Mutating a minibinder against a GyrI-like protein

The target is a GyrI-like small molecule binding domain-containing protein from Phyllobacteriaceae.

Target sequence: MCLMCETAAPAFGEFGMTERPSEELRGVFWEGSHEEAAAGAVRAMLKRVQAHCGAGKASLWDGPIVGVSWSTGPGRFRTFVGIESATVGTATDAGLETLTLPGHRYATAWHGAEDGDVVERYGRMIEWIRMAGHARSPDGPHHREEYPRESDFDATPVLRLMLPVT

Starting minibinder: MKTYEEKMAKFIEIYNKKYGKNVKSTEELIVALSKLTDEELDEIVEEARREDGEFDAKDAKRVVQIVKAVRLNVPAHFVR

The two are predicted to dock like this:
């Protein structure tokens, strides 16, 4: 089987556009390789932030766990995982860093268990961006993800996939 | 039964022999593979499957998905 030959054109309505305002996030940074991420490094980081933030059951307003990343070299990237600063209690704030994320426009889709492989889904989103007459933006993170606070990071991924666009 | 690390060490040997290179780690291998054409990548993945009886279709898919993530400049943390 030709593993690289499984490209399909996006379905009508599969992807859309959205905006996010400027945000102040509290969380943690990580830097490493794509291989380290695939082995679980970022999933462990997501679990840590989820546990630190109280997972949403007692929260007055929960907002997503936000992941954003930037390339730092071939096969390497930096990521930040956090939540909106206003939703972090002061007693649980120790050891968290702050990221101010400028407002931006994104191509986006919800991704659930029935939507197949996340990397393949990103590939279709990138093709959709091109077909829609847009380009991925150089001015923000190279990608963004939004997770429900009750996510199970060991299960099939459920998240909002987001790629910044011009 | 071979670990993933042992399978990748064998793949590094196969890559180095085929291309006359001196890749020394899985991280370096993934970057090197990301520079191949789709046809070249498929060929060397199939060669790894032939040369390593324990390198199976799931291993091959995992490697290809990590390589795709590198090429697309998107995260790989949901590769299984």
């Amino acid at each position: 089987m030709c593993l690289m030959c499984e490209t399909a054109a996006p379905a009508f309505g599969e992807f859309g556009m959205t905006e996010r305002p400027s945000e102040e996030l509290r969380g943690v940074f990580w830097e490493g390789s794509h291989e380290e991420a695939a082995a679980g490094a970022v999933r462990a980081m997501l679990k840590r932030v989820q546990a630190h933030c109280g997972a949403g059951k007692a929260s007055l307003w929960d907002g997503p766990i936000v992941g954003v990343s930037w390339s730092t070299g071939p096969g390497r990237f930096r990521t930040f995982v956090g939540i909106e600063s206003a939703t972090v209690g002061t007693a649980t704030d120790a050891g968290l860093e702050t990221l101010t994320l400028p407002g931006h426009r994104y191509a986006t889709a919800w991704h659930g268990a029935e939507d197949g492989d996340v990397v393949e889904r990103y590939g279709r989103m990138i093709e959709w961006i091109r077909m829609a007459g847009h380009a991925r933006s150089p001015d923000g993170p190279h990608h963004r993800e939004e997770y429900p606070r009750e996510s199970d990071f060991d299960a099939t991924p459920v998240l909002r996939l987001m790629l910044p666009v011009t | 039964m071979k670990t993933y690390e042992e399978k990748m060490a064998k793949f590094i040997e196969i890559y180095n022999k085929k291309y006359g290179k001196n890749v020394k780690s899985t991280e370096e291998l993934i970057v090197a593979l990301s520079k191949l054409t789709d046809e070249e990548l498929d060929e060397i993945v199939e060669e790894a499957r032939r040369e390593d009886g324990e390198f199976d279709a799931k291993d091959a898919k995992r490697v290809v998905q990590i390589v795709k993530a590198v090429r697309l400049n998107v995260p790989a943390h949901f590769v299984r």

All structures here are computed, and every effect on binding is a prediction drawn from them, not a measurement.

1. The p.Ala76Pro variant is predicted to bind the target better than the starting design. In the binder's C-terminal loop, Ala76 touches only target His34, whereas proline also reaches Ala37, Ala38 and Phe77. Binder Pro75 loses target Tyr122, but the wider nonpolar contact and a stiffer backbone probably outweigh this. The variant becomes the baseline.

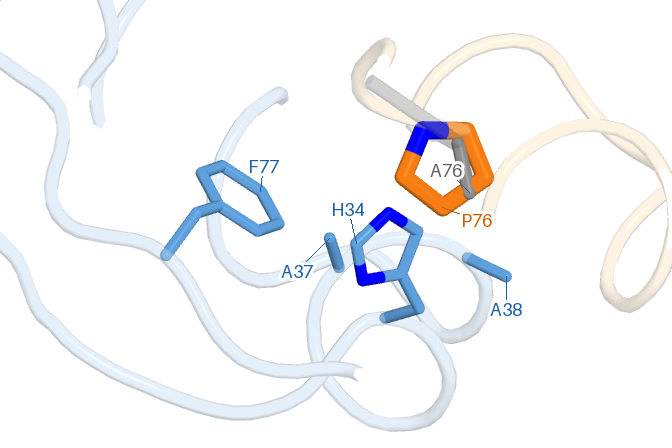
The p.Ala76Pro site, with the old side chain gray, the new one orange, and target His34, Ala37, Ala38 and Phe77 blue. Dashes in these pictures mark polar contacts in a single prediction; a bond that most other predictions lack is treated as absent in the text.

2. After p.Asn73Gly, predicted affinity is about the same. This loop asparagine packs against and hydrogen-bonds to target His142. Glycine gives up both contacts but keeps the backbone hydrogen bond to target Arg136, suggesting that the side chain is dispensable. The baseline stands.

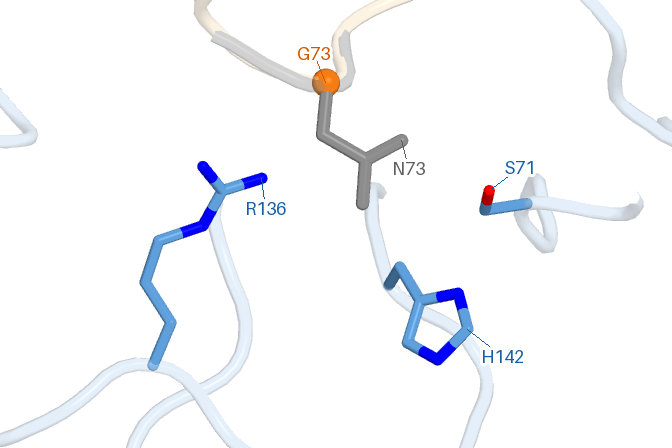
The p.Asn73Gly site with target Ser71, Arg136 and His142.

3. Set against the baseline, p.Ala69Thr is an equivalent binder in the model and is not kept. In helix 4, threonine preserves alanine's contact with target Val119 and adds a hydrogen bond to His34. Possibly offsetting this, binder Val74 loses its backbone bond to that histidine, and binder Lys68 its salt bridge to target Glu120.

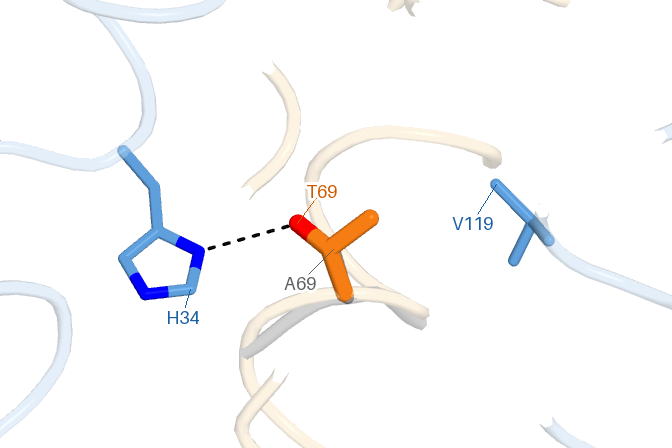
The p.Ala69Thr site with target His34 and Val119.

4. For p.Lys68Phe, the prediction is a neutral change, and lysine stays. The helix 4 salt bridge to target Glu120 gives way to a ring that only grazes Val119, while binder Asp42 gains contact with target Cys2. The bridge appears to contribute little, as is common for exposed ion pairs.

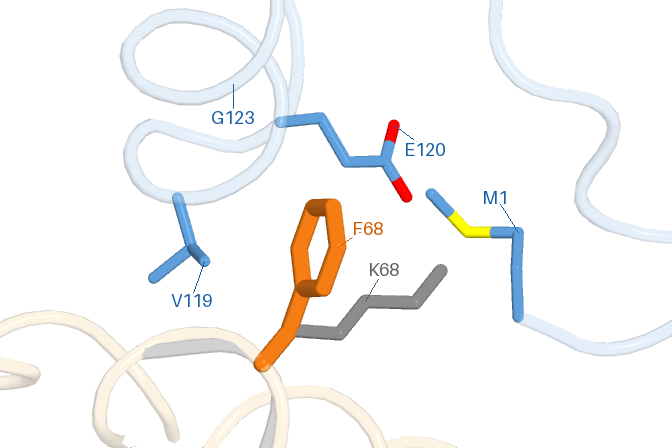
The p.Lys68Phe site with target Met1, Val119, Glu120 and Gly123.

5. The p.Glu27Arg/p.Ile66Leu variant is expected to bind about as well as the baseline, which is retained. In helix 2, Glu27 forms a salt bridge with target Arg76. Arginine puts like charges together there, but may compensate by hydrogen-bonding to the backbone of target Pro74. In helix 4, Leu66 keeps isoleucine's contact with target His34 and trades Ala38 for Glu35.

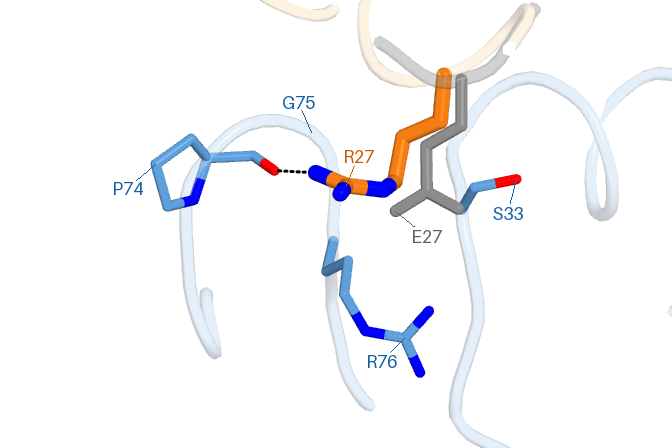
The p.Glu27Arg site with target Ser33, Pro74, Gly75 and Arg76.

6. With p.Lys68Tyr, computed affinity is essentially unchanged, and the mutation is dropped. Like phenylalanine, tyrosine forfeits the bridge to target Glu120 and merely brushes Val119. Neither ring seems to find a pocket to fill.

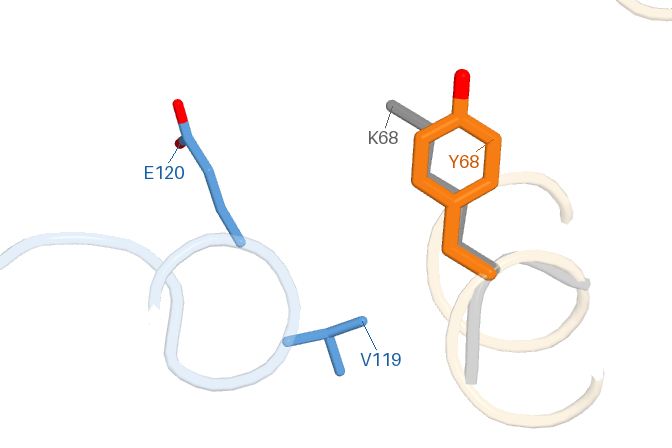
The p.Lys68Tyr site with target Val119 and Glu120.

7. The p.Val70Ile/p.Phe78Met variant is modelled as a match for the baseline and does not replace it. Ile70, in helix 4, meets target His34 and Gly75 just as valine does. In the loop, Met78 keeps phenylalanine's contacts with target Tyr147 and Pro157 and adds Arg43 and Val118. Both mutations preserve nonpolar character, which may explain the tolerance.

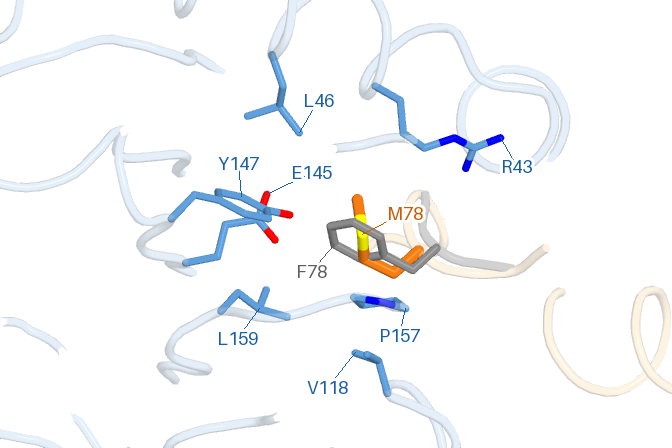
The p.Phe78Met site with target Arg43, Val118, Tyr147, Pro157 and neighbors.

8. For p.Val70Asn/p.His77Glu, the prediction is a large setback, and the pair is discarded. The variant cannot be placed reliably on the target, so its contacts are unknown. In the baseline, loop residue His77 hydrogen-bonds to target Glu145 and Tyr147, and a glutamate there might be repelled by Glu145. Asparagine also makes the nonpolar contact at position 70 polar. Either mutation could be responsible.

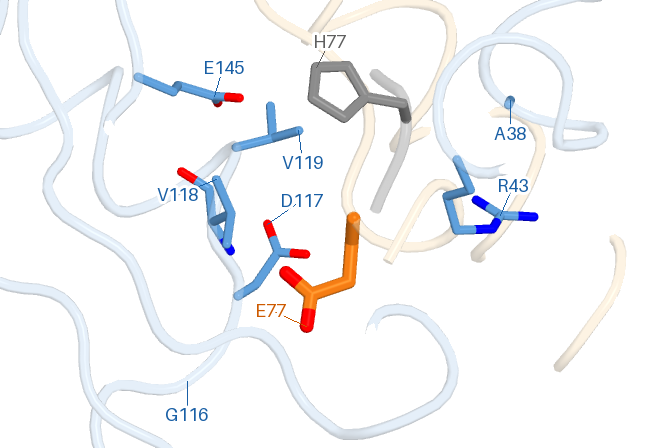
The p.His77Glu variant laid onto the earlier design's pose, with target Arg43, Asp117, Glu145 and neighbors.

9. The p.Ala69Val/p.Pro75His variant is predicted to bind far worse than the baseline and is set aside. Val69 adds target His34 to alanine's contact with Val119. In the loop, Pro75 rests against target Phe77 and His143, while histidine spreads to His34, Ser69, Trp70 and Ser71. The binder shifts, and its Arg62 loses a salt bridge to target Glu35. Since the similarly sized threonine is tolerated at 69, crowding by His75 is the likelier cause, though it is not tested alone.

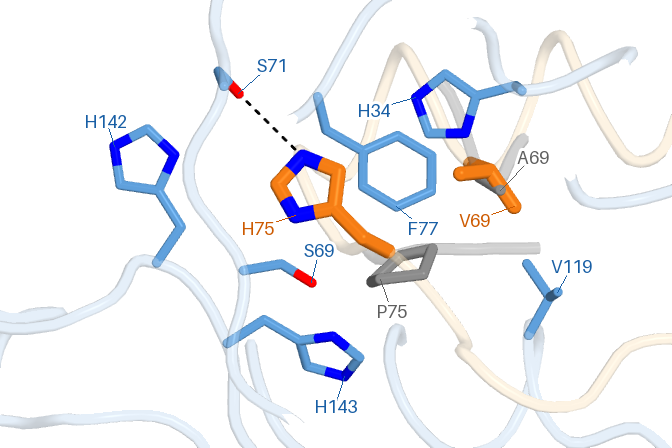
The p.Pro75His/p.Ala69Val sites with target His34, Ser71, Phe77, Val119, His143 and neighbors.

10. After p.Asn73Arg, expected affinity is about level, so asparagine remains. Arginine keeps the contacts with target His142 and the backbone bond to Arg136, despite bringing a like charge near the latter. As with glycine, the backbone seems to be what counts.

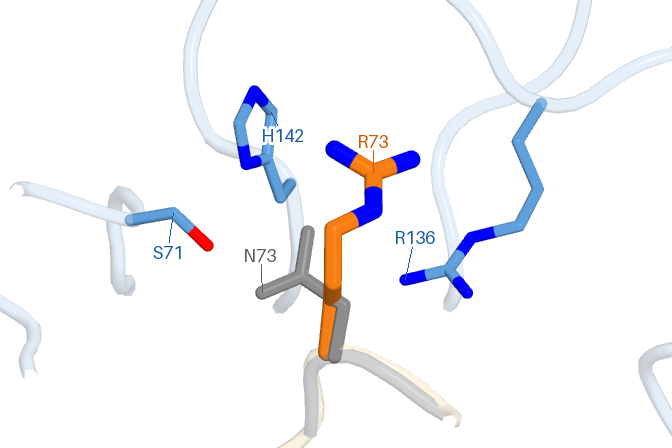
The p.Asn73Arg site with target Ser71, Arg136 and His142.

11. Compared with the baseline, p.Arg80Gln is a binder of similar predicted strength and is not adopted. The terminal arginine hydrogen-bonds to the backbone of target Phe153, Asp154 and Ala155, but lies against the positive Arg43. Glutamine makes no lasting contact, so lost bonds and relieved repulsion may cancel.

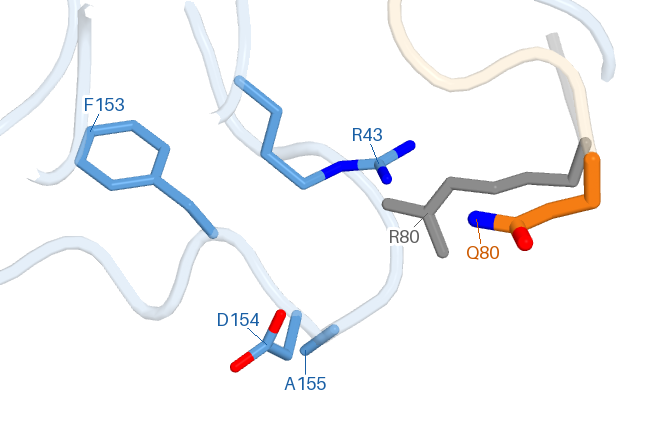
The p.Arg80Gln site with target Arg43, Phe153, Asp154 and Ala155.

12. For p.Glu27Pro/p.Phe78Tyr, the computed change is neutral, leaving the baseline in place. Pro27 touches only target Ser33, again suggesting that the bridge to Arg76 is expendable. Tyr78 keeps target Pro157 and exchanges Tyr147 for Val118, Tyr122 and Glu145, so this pocket appears to accept another large ring.

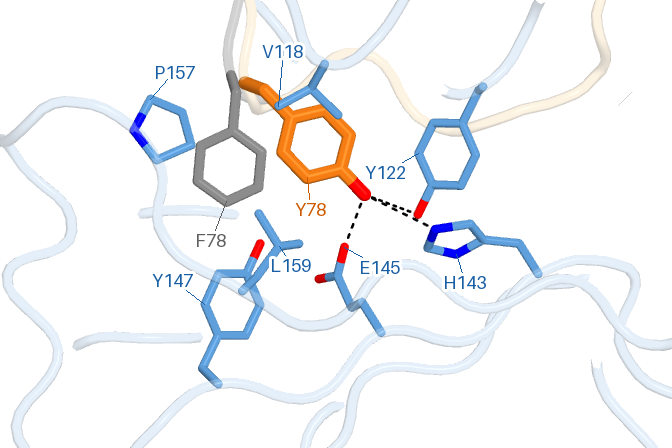
The p.Phe78Tyr site with target Val118, Tyr122, Glu145, Tyr147, Pro157 and neighbors.

13. The p.Asp42Val/p.His77Asn variant is predicted to be a better binder and becomes the baseline. Position 42, in helix 3, has no persistent target contact before or after. Asn77 keeps histidine's packing against target Val42 and its backbone bond to Arg43, but lacks the hydrogen bonds to Glu145 and Tyr147. These contacts do not explain the gain, and neither mutation can be credited alone.

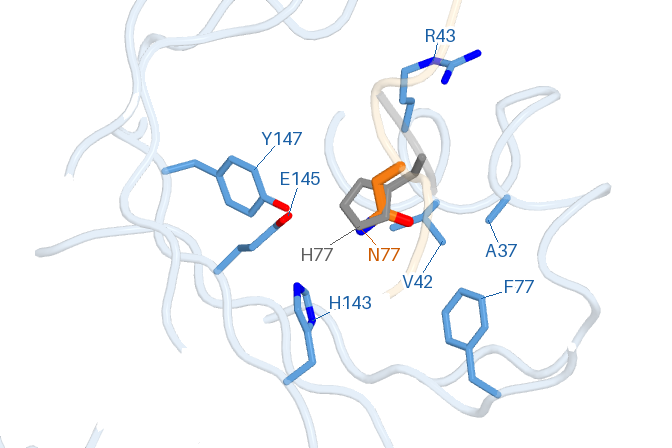
The p.His77Asn site with target Val42, Arg43, Glu145, Tyr147 and neighbors.

14. After p.Tyr4Arg/p.Lys61Arg, modelled affinity is higher, and both mutations join the baseline. In helix 1, Arg4 skims target Glu35, as tyrosine does. In helix 4, Arg61 lightly touches target Met1 and Leu3, where lysine has no stable contact. Binder Val79 also gains a backbone hydrogen bond to target Arg43. With so little direct contact, the benefit may be indirect, and its source is unresolved.

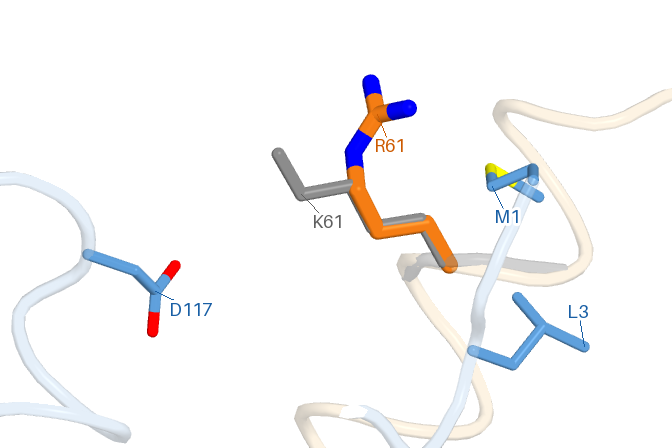
The p.Lys61Arg site with target Met1, Leu3 and Asp117.

15. Set against the baseline, p.Thr26Arg/p.Val74Ala is a much weaker binder by prediction and is not kept. No dependable pose emerges. In the baseline, Thr26 of helix 2 lies against target Glu35, and loop residue Val74 against target Tyr122 and His143. Alanine may leave a cavity beside those rings, or the long arginine may fit poorly.

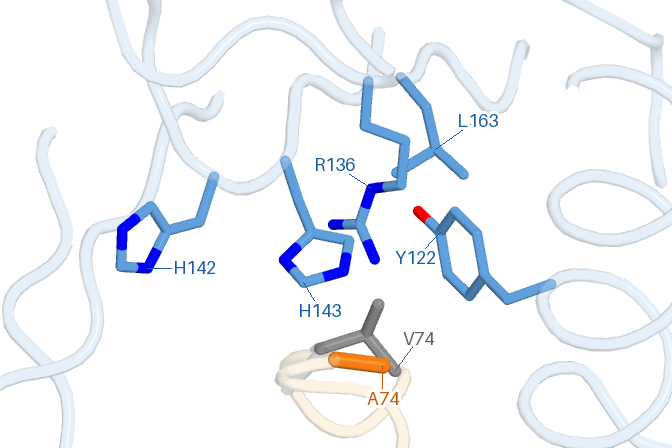
The p.Val74Ala site with target Tyr122, His142, His143 and neighbors.

16. For p.Ile30Lys/p.Arg61Leu, a large setback is predicted, and the baseline holds. In helix 2, Ile30 scarcely reaches target Glu35. Lysine forms a salt bridge with it while binder Arg62 loses its own, so one bridge may simply displace the other. Lysine might also disturb the binder's own packing. Leu61, meanwhile, loses the light contact with target Met1 and Leu3 and could share the blame.

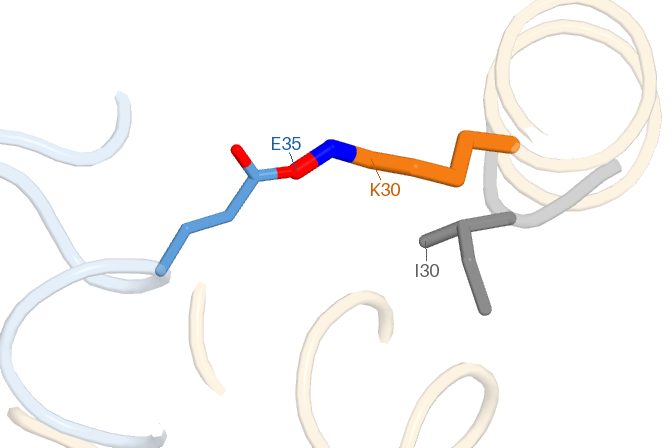
The p.Ile30Lys site with target Glu35, the old binder laid onto the new pose.

17. The p.Val74Leu/p.Phe78His variant is expected to bind worse than the baseline and is dropped. Leu74 still meets target Tyr122 and His143 but loses the backbone bond to His34, a loss tolerated in round 3. His78 hydrogen-bonds to target Glu145 and Tyr147 but gives up phenylalanine's contacts with Arg43, Phe153 and Thr156. Binder Arg62 again loses its bridge to target Glu35. Leucine's shape or histidine's greater polarity could account for the decline.

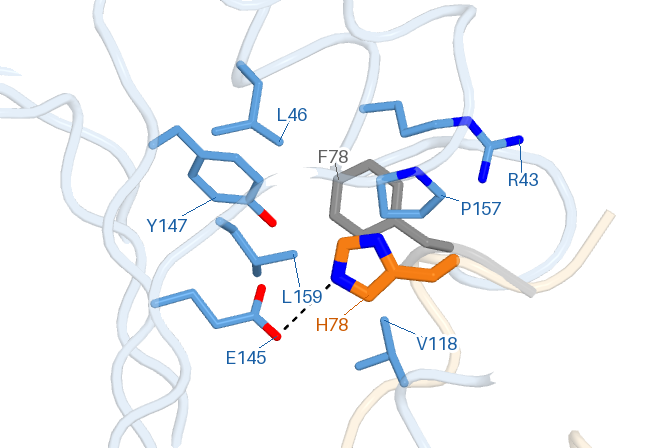
The p.Phe78His site with target Arg43, Val118, Glu145, Tyr147, Pro157 and neighbors.

The best design is that of round 14, p.Tyr4Arg/p.Asp42Val/p.Lys61Arg/p.Ala76Pro/p.His77Asn, which is predicted to bind far better than the start. In its confidently modelled interface, binder Val42 does contact target Met4, and Asn77 hydrogen-bonds to target Glu145.

Final sequence: MKTREEKMAKFIEIYNKKYGKNVKSTEELIVALSKLTDEELVEIVEEARREDGEFDAKDARRVVQIVKAVRLNVPPNFVR

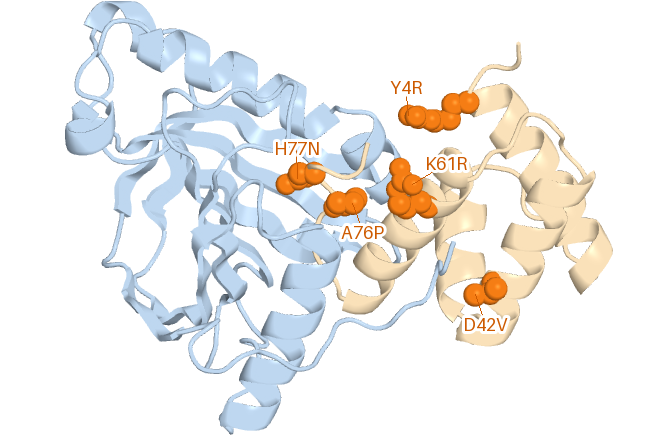
The final complex, with the target pale blue, the binder pale orange, and side chains that differ from the start as orange spheres.

The predictions favor an interface carried by the binder's helix 4 and C-terminal loop. Proline at 76, against target His34 and Ala37, is the only individually demonstrated gain. The models also favor compact nonpolar residues at binder positions 70, 74 and 75, neutral asparagine at 77, and a large, mostly nonpolar side chain at 78, near target Pro157. Val42, Arg4 and Arg61 are favored as parts of their pairs. Binder Arg62 appears worth preserving, since its bridge to target Glu35 is missing from every weaker variant with a usable pose, whereas positions 27, 68, 73 and 80 tolerate the changes tried.

Although the evidence comes from paired mutations, the predictions discourage resizing binder Val74, enlarging Pro75, placing an acid at 77, and introducing polar residues at 30 or 70 or histidine at 78. Extra hydrogen bonds and salt bridges do not by themselves improve predicted binding to this target.